Engineer: The target is an Lrp/AsnC family transcriptional regulator, and the binder is a 65-residue minibinder.
Target sequence: MDDLDQLIVRELSKNARTPFLHIAKKAKVSESTIRKRIAALEGQGIIRKYSLVVDHARLGFTNHVFMGVDALPERYLDVGKEFRKVPEIRHAWSSSGDHMFMLELLARDNDHLQDVSDRIRKIAGVTRICPAVVKEALKGEV
Starting binder sequence: SLSDIKLGLNLEELTELFMIVHREFERRLPRVGGGEAERLKRTYRDIRVIIVSNMYEAYRREQAQ

The two are predicted to dock like this:
Amino acid sequence: MDDLDQLIVRELSKNARTPFLHIAKKAKVSESTIRKRIAALEGQGIIRKYSLVVDHARLGFTNHVFMGVDALPERYLDVGKEFRKVPEIRHAWSSSGDHMFMLELLARDNDHLQDVSDRIRKIAGVTRICPAVVKEALKGEV
Amino acid sequence: SLSDIKLGLNLEELTELFMIVHREFERRLPRVGGGEAERLKRTYRDIRVIIVSNMYEAYRREQAQ
């Protein structure tokens, strides 16, 4: 990945709606060059998708939660697969640290969070969950 | 990087290794305190990174077949 590709990724990371012409002017190349480079970055899987950063609370999701999960080692891969079936889970990672997995999830309210937590806890092989509800975004957008 | 360490083990063998290491960690952790407990936690985390990294590689190989 060269300096032009890095510039493209930086500009689109700030605002994915940035006009290609704006990037082309910054890089002193043609707009068609930018289009070709973006298509290549997408084809290589460096750009995986375009998505929105939204105010989840205004959309009715008042509980933004990071959850540590531990599991029986013999169920490790299967537990990881089960997370894909839980629509409230936005992201799931195999992680280093105090927990075997780290989840990011959204819930509409405390009752919904309790329901999701119970479903995760009941996945065969899960031994512990440790939720941490986001209270304040101190840096970046949550 | 610990995730770059390769073990010449298949998925079944890696799972058994994970079970052994996890059981030993659970047995020892309540019996130690202070700095020894923290060192033990760090050692287990490092070993888990190695094992799990190798487990995902083995799993992907089996799925590709």
């Amino acid at each position: 990945m060269d300096d032009l590709d890095q510039l493209i990724v930086r500009e689109l990371s700030k605002n994915a709606r940035t006009p290609f012409l704006h990037i082309a002017k910054k890089a002193k190349v043609s707009e068609s060059t930018i289009r070709k480079r973006i298509a290549a970055l997408e084809g290589q899987g460096i750009i995986r998708k375009y998505s929105l950063v939204v105010d989840h609370a205004r959309l009715g999701f008042t509980n933004h939660v990071f959850m540590g999960v531990d599991a029986l080692p013999e169920r490790y891969l299967d537990v990881g697969k089960e997370f894909r079936k839980v629509p409230e889970i936005r992201h799931a990672w195999s992680s280093s640290g105090d927990h075997m997995f780290m989840l990011e999830l959204l819930a509409r309210d405390n009752d919904h969070l309790q329901d999701v937590s119970d479903r995760i806890r009941k996945i065969a092989g899960v031994t512990r969950i440790c939720p941490a509800v986001v209270k304040e975004a101190l840096k970046g957008e949550v | 990087s610990l995730s770059d360490i390769k073990l010449g083990l298949n998925l079944e063998e890696l799972t058994e290794l994970f079970m052994i290491v996890h059981r030993e960690f659970e047995r020892r952790l309540p019996r130690v305190g202070g700095g020894e407990a923290e060192r033990l936690k760090r050692t287990y985390r490092d070993i888990r990174v190695i094992i799990v990294s190798n487990m995902y590689e083995a799993y992907r190989r089996e799925q590709a077949q």
Structures and binding effects alike are computed here, not measured, and may turn out to be wrong. The first mutant carries three replacements in the binder's helix 2: R45I, R48N and Y56S. How does it compare with the starting design?

Analyst: It is predicted to diminish binding greatly, so the starting design remains the running best. There, binder R45 forms a salt bridge with target D98 and R48 hydrogen-bonds to the backbone of target G97 and H99, while Y56 rests on target Y76, L77 and S94. The mutant's modelled placement is too uncertain to read new contacts. Isoleucine cannot pair with D98's charge, which probably contributes, but the three effects can't be separated.

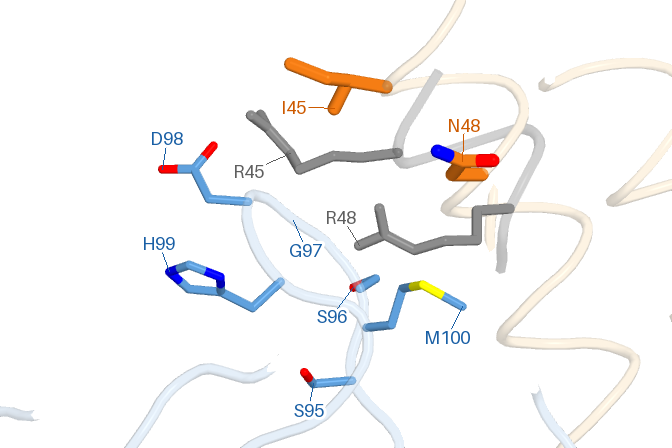
Binder replacements R45I and R48N near target residues G97, D98 and M100, with old side chains in gray, new ones in orange and the target in blue. Only one of the repeated predictions is pictured each time, with dashes for its possible hydrogen bonds; some don't hold up in repeat predictions, and the text doesn't count them.

Engineer: The next mutant changes two tyrosines in helix 2, Y56F and Y59D. What happens?

Analyst: The modelled interaction gets stronger, and this mutant becomes the running best. F56 keeps all three of Y56's neighbours, target Y76, L77 and S94. At 59, the tyrosine's hydrogen bond to target K81 gives way to a salt bridge from D59, which still touches L77. Opposite charges meeting at K81 may explain the gain, though the share of each replacement is unknown.

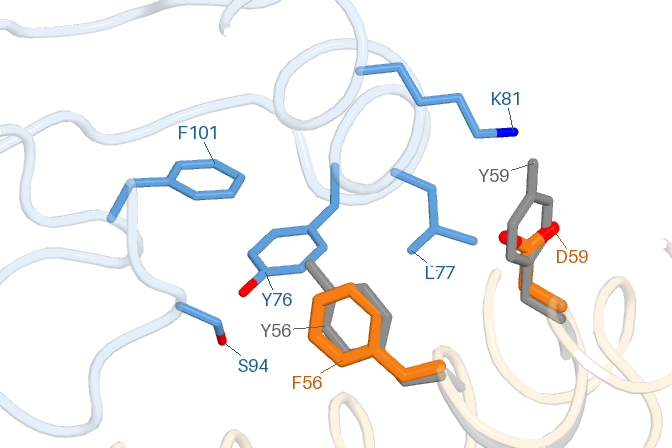
Binder replacements Y56F and Y59D beside target residues Y76, L77, K81 and S94.

Engineer: Now helix 1 of the running best: F18Q and H22L together. Is the binder stronger or weaker?

Analyst: It is expected to be a much weaker binder, and the running best stands. F18 sits against target P73, Y76 and M100, and H22 also touches P73. No trustworthy pose emerges for the mutant, so its contacts can't be compared. Polar glutamine is probably a poor substitute for phenylalanine among these largely nonpolar neighbours, but H22L may share the blame.

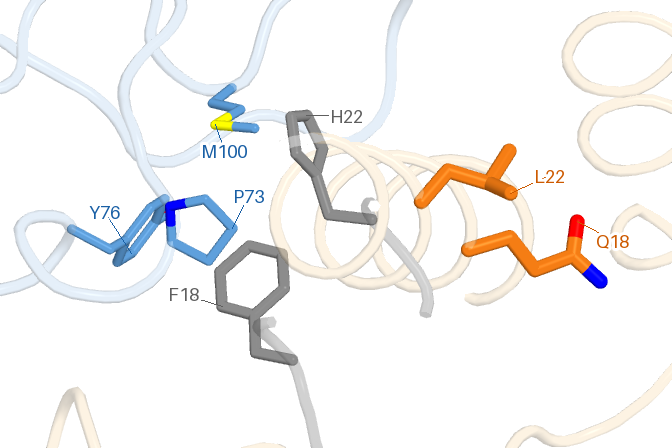
Binder replacements F18Q and H22L, laid onto the earlier design's pose, near target residues P73, Y76 and M100.

Engineer: Staying in helix 1, the next mutant puts larger aromatics at two positions, M19Y and H22W. What is the effect?

Analyst: Predicted binding is essentially unchanged, so the running best is kept. M19's contact with target E74 becomes a faint touch on P73 and E74, while W22 keeps P73 and adds target L72. In helix 2, R45 and R48 each pick up a contact with target S96. One reading is that the additions offset the weakened contact at 19.

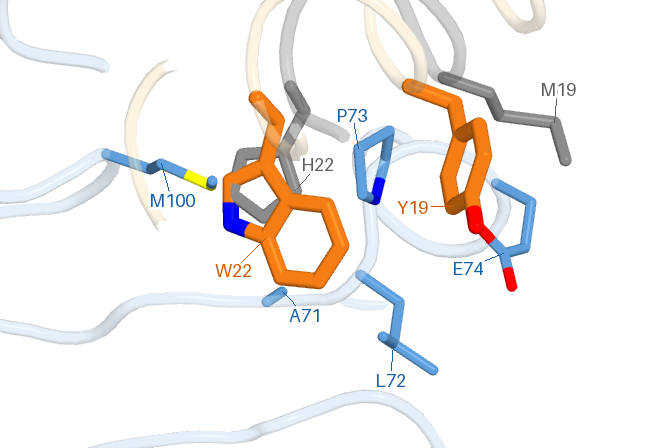
Binder replacements M19Y and H22W near target residues L72, P73 and E74.

Engineer: What about F18L in helix 1 combined with R48S in helix 2?

Analyst: A large predicted loss; the running best is unchanged. F18 covers target P73, Y76 and M100, and R48 hydrogen-bonds to the backbone of S95, G97 and H99 while also touching M100. The model is not confident where the mutant sits. Both new side chains are smaller, and serine is probably too short to replace arginine's reach, but the pair can't be untangled.

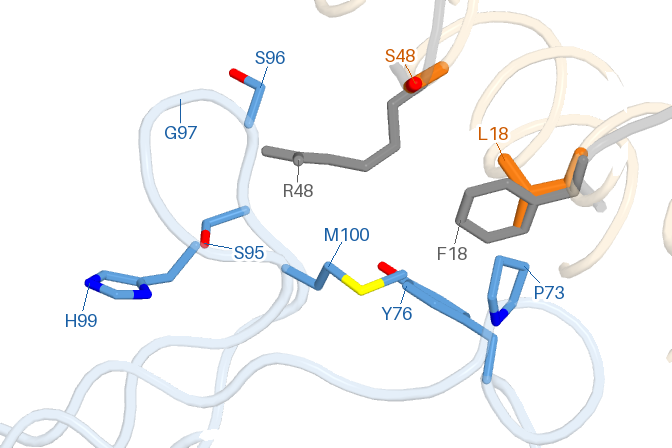
Binder replacements F18L and R48S near target residues P73, Y76, G97 and M100.

Engineer: The next mutant makes three positions aromatic or keeps them so: F18Y, R45Y and V52F. Does that help or hurt?

Analyst: It is predicted to destabilize the complex severely, and the running best holds. F18 and V52 both contact target Y76, and R45 pairs with D98. The mutant again lacks a reliable pose. Tyrosine at 45 has no positive charge to offer D98, a likely part of the cost. Whether F18Y or V52F would be harmful alone remains open.

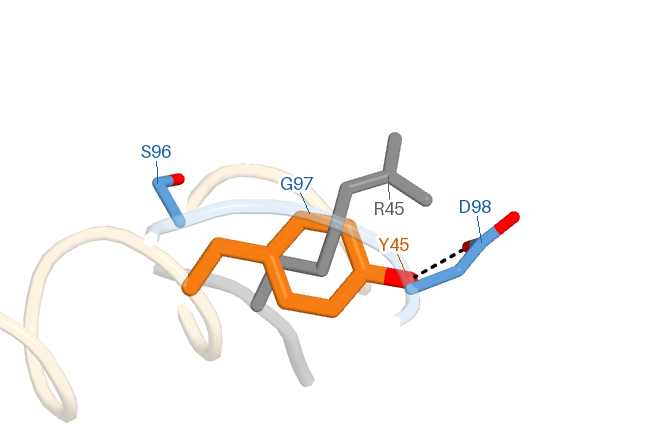
Binder replacement R45Y near target residues S96, G97 and D98.

Engineer: Next come T15I in helix 1 and V49T and S53A in helix 2. How does this mutant fare?

Analyst: It is expected to be a stronger binder, and it takes over as the running best. I15 keeps T15's contact with target E74. T49 touches target S96 more weakly than V49 did, and position 53 has no steady target contact either way. M55, unchanged, now also reaches target Y76. Isoleucine's larger nonpolar surface may help, but nothing isolates it from the other two replacements.

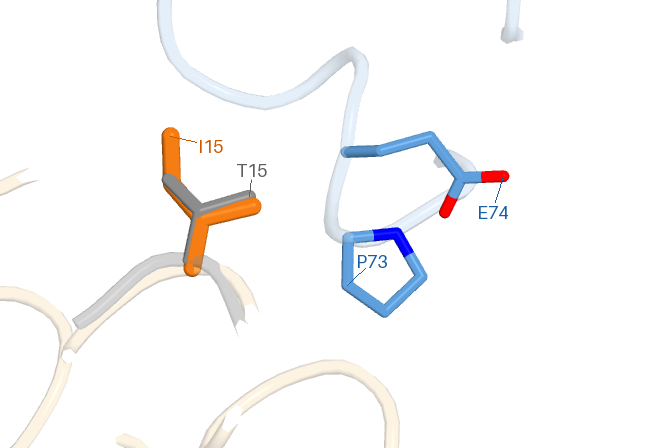
Binder replacement T15I near target residues P73 and E74.

Engineer: On that new running best, the next mutant trims and changes the middle of helix 2: V52A and F56H. What does the model say?

Analyst: The modelled interaction gets much weaker, so the running best stays put. A52 still touches target Y76. H56 gains a hydrogen bond to Y76 and keeps S94, but loses F56's contact with L77; T49 also gains a firmer contact with S96. The lost nonpolar contact probably outweighs the added polar one, although the smaller alanine at 52 could matter too.

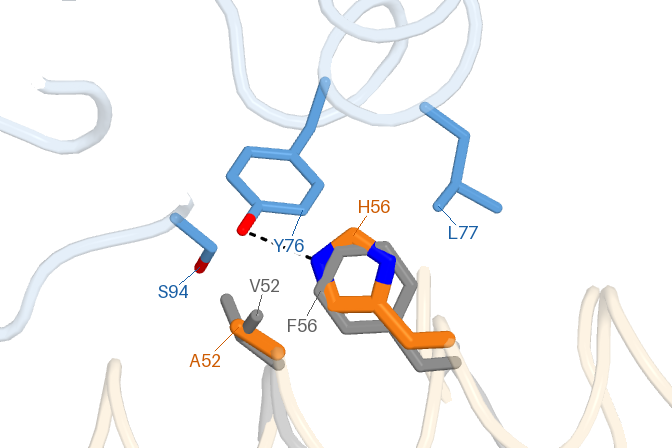
Binder replacements V52A and F56H near target residues Y76, L77 and S94.

Engineer: Now three polar, uncharged residues: I15N in helix 1, with R45T and R48Q in helix 2. Better or worse?

Analyst: Much worse, by prediction, and the running best is retained. I15 sits on target E74, R45 bridges to D98, and R48 hydrogen-bonds to the G97 backbone and touches M100. None of these contacts can be traced in the mutant, whose pose is unreliable. Losing two positive charges beside D98 is a plausible cause, with I15N a possible contributor.

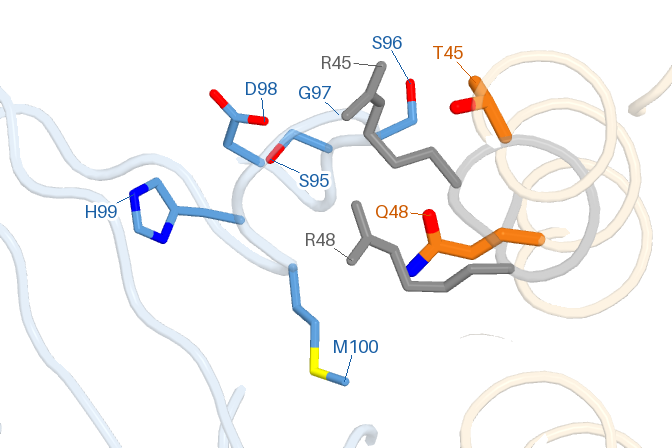
Binder replacements R45T and R48Q near target residues S96, G97, D98 and M100.

Engineer: The following mutant places alanine at two helix 2 positions, T49A and Q63A. Is there any effect?

Analyst: No real change is predicted, and the running best is kept. T49 and A49 both make only slight contact with target S96. Q63 has a similarly faint contact with target K81, which A63 gives up. Contacts this marginal probably contribute little, so shortening the side chains costs little.

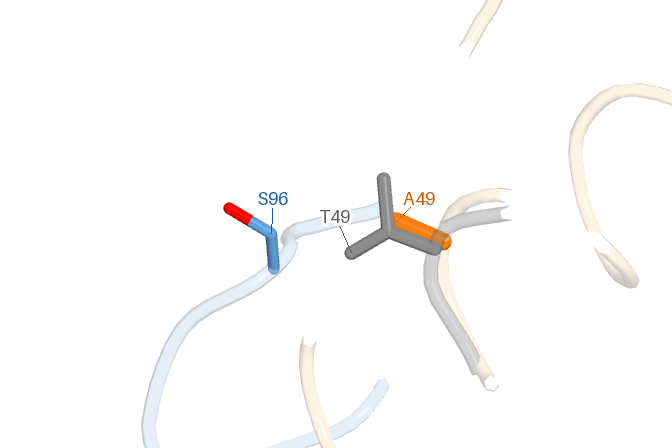
Binder replacement T49A near target residue S96.

Engineer: What do E12P in helix 1 and L40A in helix 2 do?

Analyst: They are together predicted to boost binding, and this mutant becomes the running best. The contacts don't explain why: neither position steadily touches the target before or after. An effect within the binder itself is possible, but the model's contacts offer no evidence for one, and the two replacements are not separated.

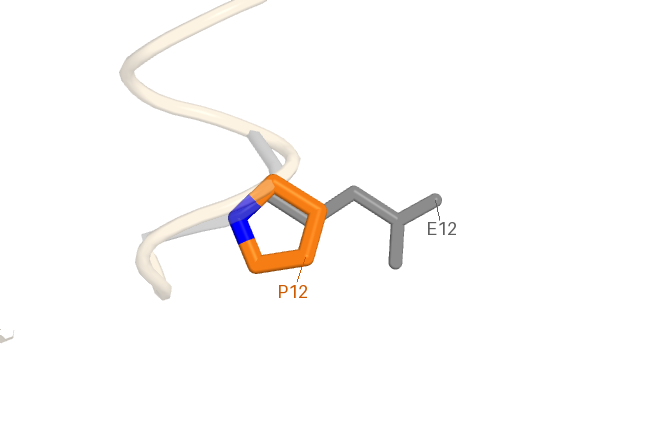
Binder replacement E12P, with no target residue close enough to be drawn.

Engineer: On this running best, both key phenylalanine positions become methionine, F18M in helix 1 and F56M in helix 2. What follows?

Analyst: A large predicted loss follows, leaving the running best in place. M18 keeps target P73 but drops Y76 and M100. M56 makes only a light contact with L77, where F56 covers Y76, L77 and S94. Flexible methionine probably fills these spots less well than a flat aromatic ring, but this mutant alone can't say which position costs more.

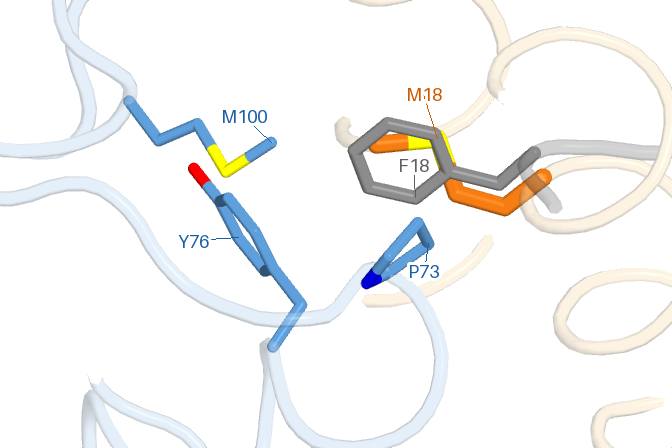
Binder replacement F18M near target residues P73, Y76 and M100.

Engineer: The next mutant has three replacements in helix 1: L11Q, I15A and F18L. How does it do?

Analyst: It is expected to be a far weaker binder, so the running best remains. L11 touches target L77, I15 touches E74, and F18 spans P73, Y76 and M100. The mutant gives no dependable pose. All three replacements reduce nonpolar surface, a likely common cause, but their shares are unknown.

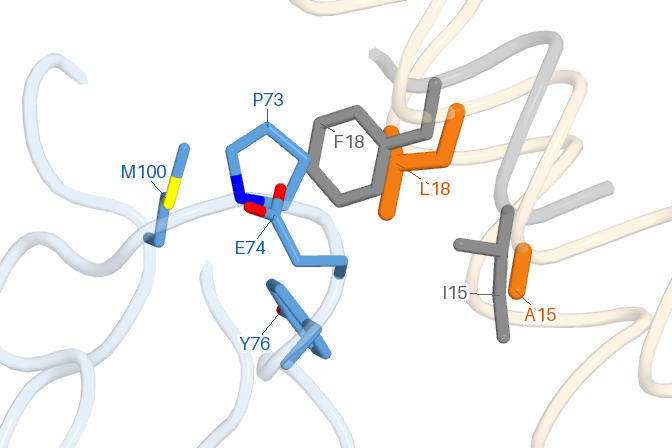
Binder replacements I15A and F18L near target residues P73, E74, Y76 and M100.

Engineer: And I15A with M19R, also in helix 1?

Analyst: This pair is predicted to diminish binding, though less drastically, and the running best stands. A15 loses contact with target E74, and R19 only lightly meets P73 and E74. M55 in helix 2 also loses Y76. Alanine is probably too small to replace isoleucine here, while arginine's positive charge gains no firm hold on negative E74.

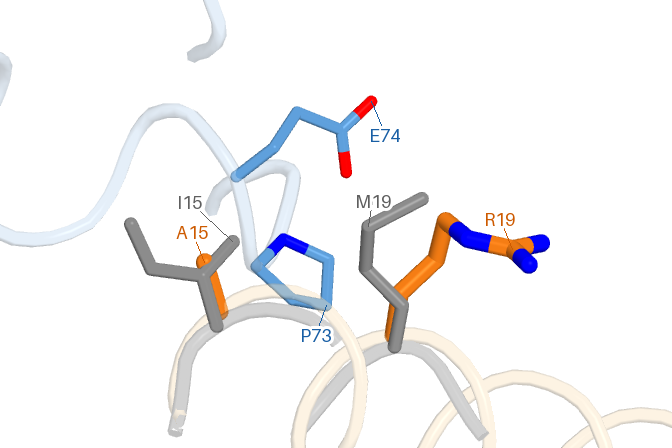
Binder replacements I15A and M19R near target residues P73 and E74.

Engineer: Helix 2 again, with R48H and F56V. What is the outcome?

Analyst: The complex is predicted to be strongly destabilized, and the running best is unchanged. R48 hydrogen-bonds to the G97 backbone and touches M100; F56 covers Y76, L77 and S94. The mutant's contacts can't be read with confidence. Histidine is shorter than arginine and valine smaller than phenylalanine, so lost reach and lost surface may both matter.

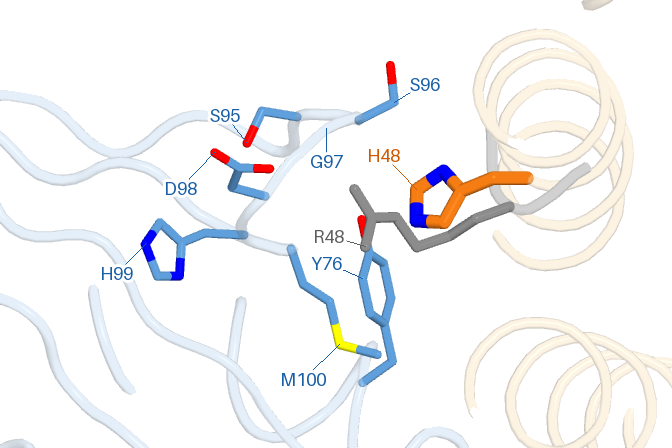
Binder replacement R48H near target residues S96, G97, H99 and M100.

Engineer: The next mutant combines P12E, I15T and M19K in helix 1. P12E and I15T restore the starting residues. Does it gain or lose?

Analyst: A plain predicted loss, so the running best is retained. E12 still has no target contact, and T15 keeps E74. K19 shifts from E74 to P73, and M55 again loses Y76. As with arginine, a positive charge at 19 doesn't secure E74. The loss may also reflect undoing the two earlier changes.

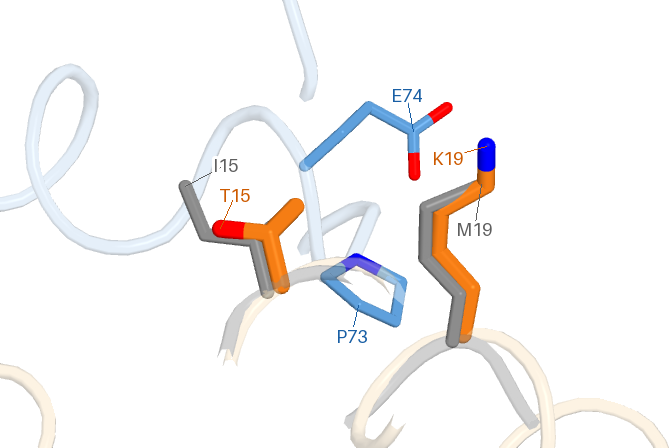
Binder replacements I15T and M19K near target residues P73 and E74.

Engineer: What about F18L with H22M, both in helix 1?

Analyst: Predicted binding falls sharply, and the running best holds. L18 keeps only target P73, losing Y76 and M100. M22 retains P73 and adds M100, and I15 also gains P73, but M55 loses L77. The new contacts evidently don't compensate, probably because leucine covers less surface than phenylalanine at 18.

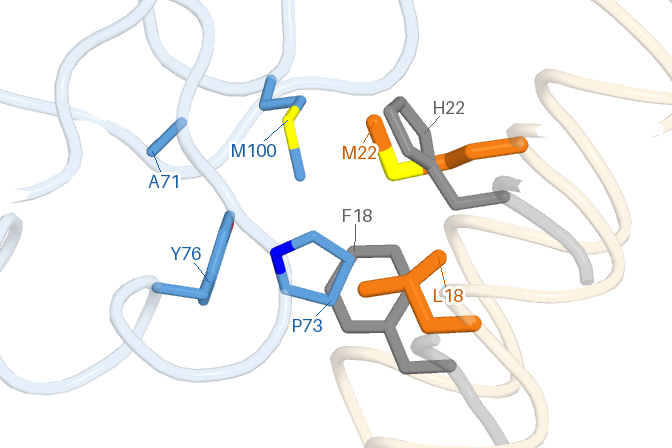
Binder replacements F18L and H22M near target residues P73, Y76 and M100.

Engineer: Next, I15V in helix 1 with F56M in helix 2. Where does this land?

Analyst: About level with the running best, which therefore stays. V15 keeps I15's contact with target E74. M56 still reaches Y76, L77 and S94, but only lightly. Since F56M is tolerated here, the large loss when it accompanies F18M points mainly to position 18, unless I15V is masking a cost.

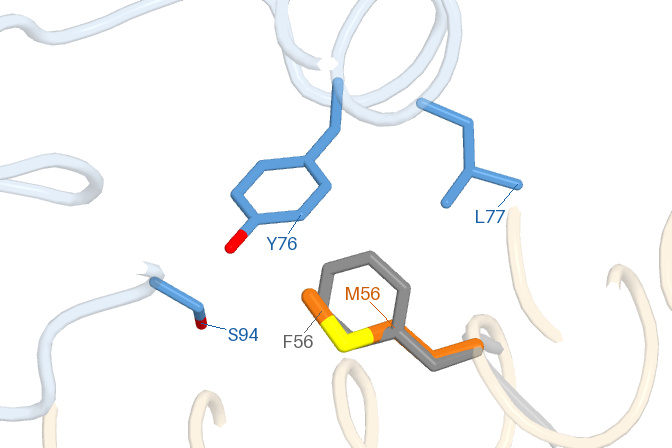
Binder replacement F56M near target residues Y76, L77 and S94.

Engineer: Which design stands at the end, and how does it compare with the start?

Analyst: The best is the mutant that added E12P and L40A, carrying those along with T15I, V49T, S53A, Y56F and Y59D. It is predicted to bind far more strongly than the starting design.
Final binder sequence: SLSDIKLGLNLPELIELFMIVHREFERRLPRVGGGEAERAKRTYRDIRTIIVANMFEADRREQAQ

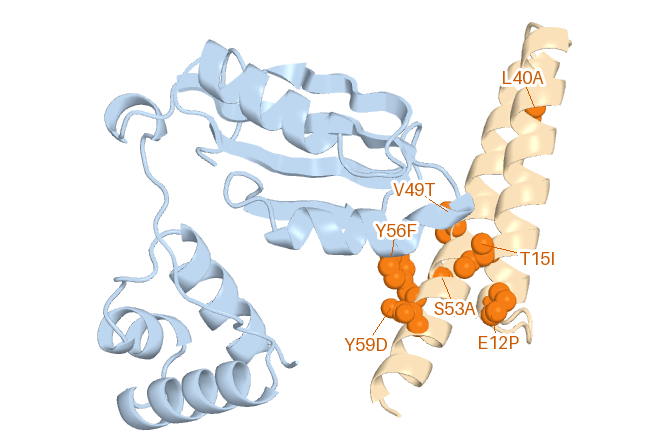
The whole final complex, with the target in pale blue, the binder in pale orange and the side chains that differ from the start as orange spheres.

Engineer: What, then, does this target want from a binder?

Analyst: The predictions favor a nonpolar centre flanked by charges. On helix 1, keep phenylalanine at 18 against target P73, Y76 and M100: glutamine, leucine, tyrosine and methionine all appear in much weaker mutants, though always with other replacements. On helix 2, a broad nonpolar residue suits 56, over Y76, L77 and S94. Phenylalanine is the safest choice and methionine may pass, while serine, histidine and valine appear only in large losses.

Keep arginine at 45, to pair with D98, and at 48, to reach the G97 backbone. Every mutant replacing either one loses heavily, but never through a single change. Aspartate at 59 suits positively charged K81.

At 15, isoleucine or valine looks preferable to alanine or asparagine. Position 19 accepts methionine or perhaps tyrosine, and positive charges there look unhelpful despite nearby E74. Position 22 seems to tolerate tryptophan, and 49 matters little. The benefit of E12P with L40A remains unexplained, so it is weak ground for a general rule.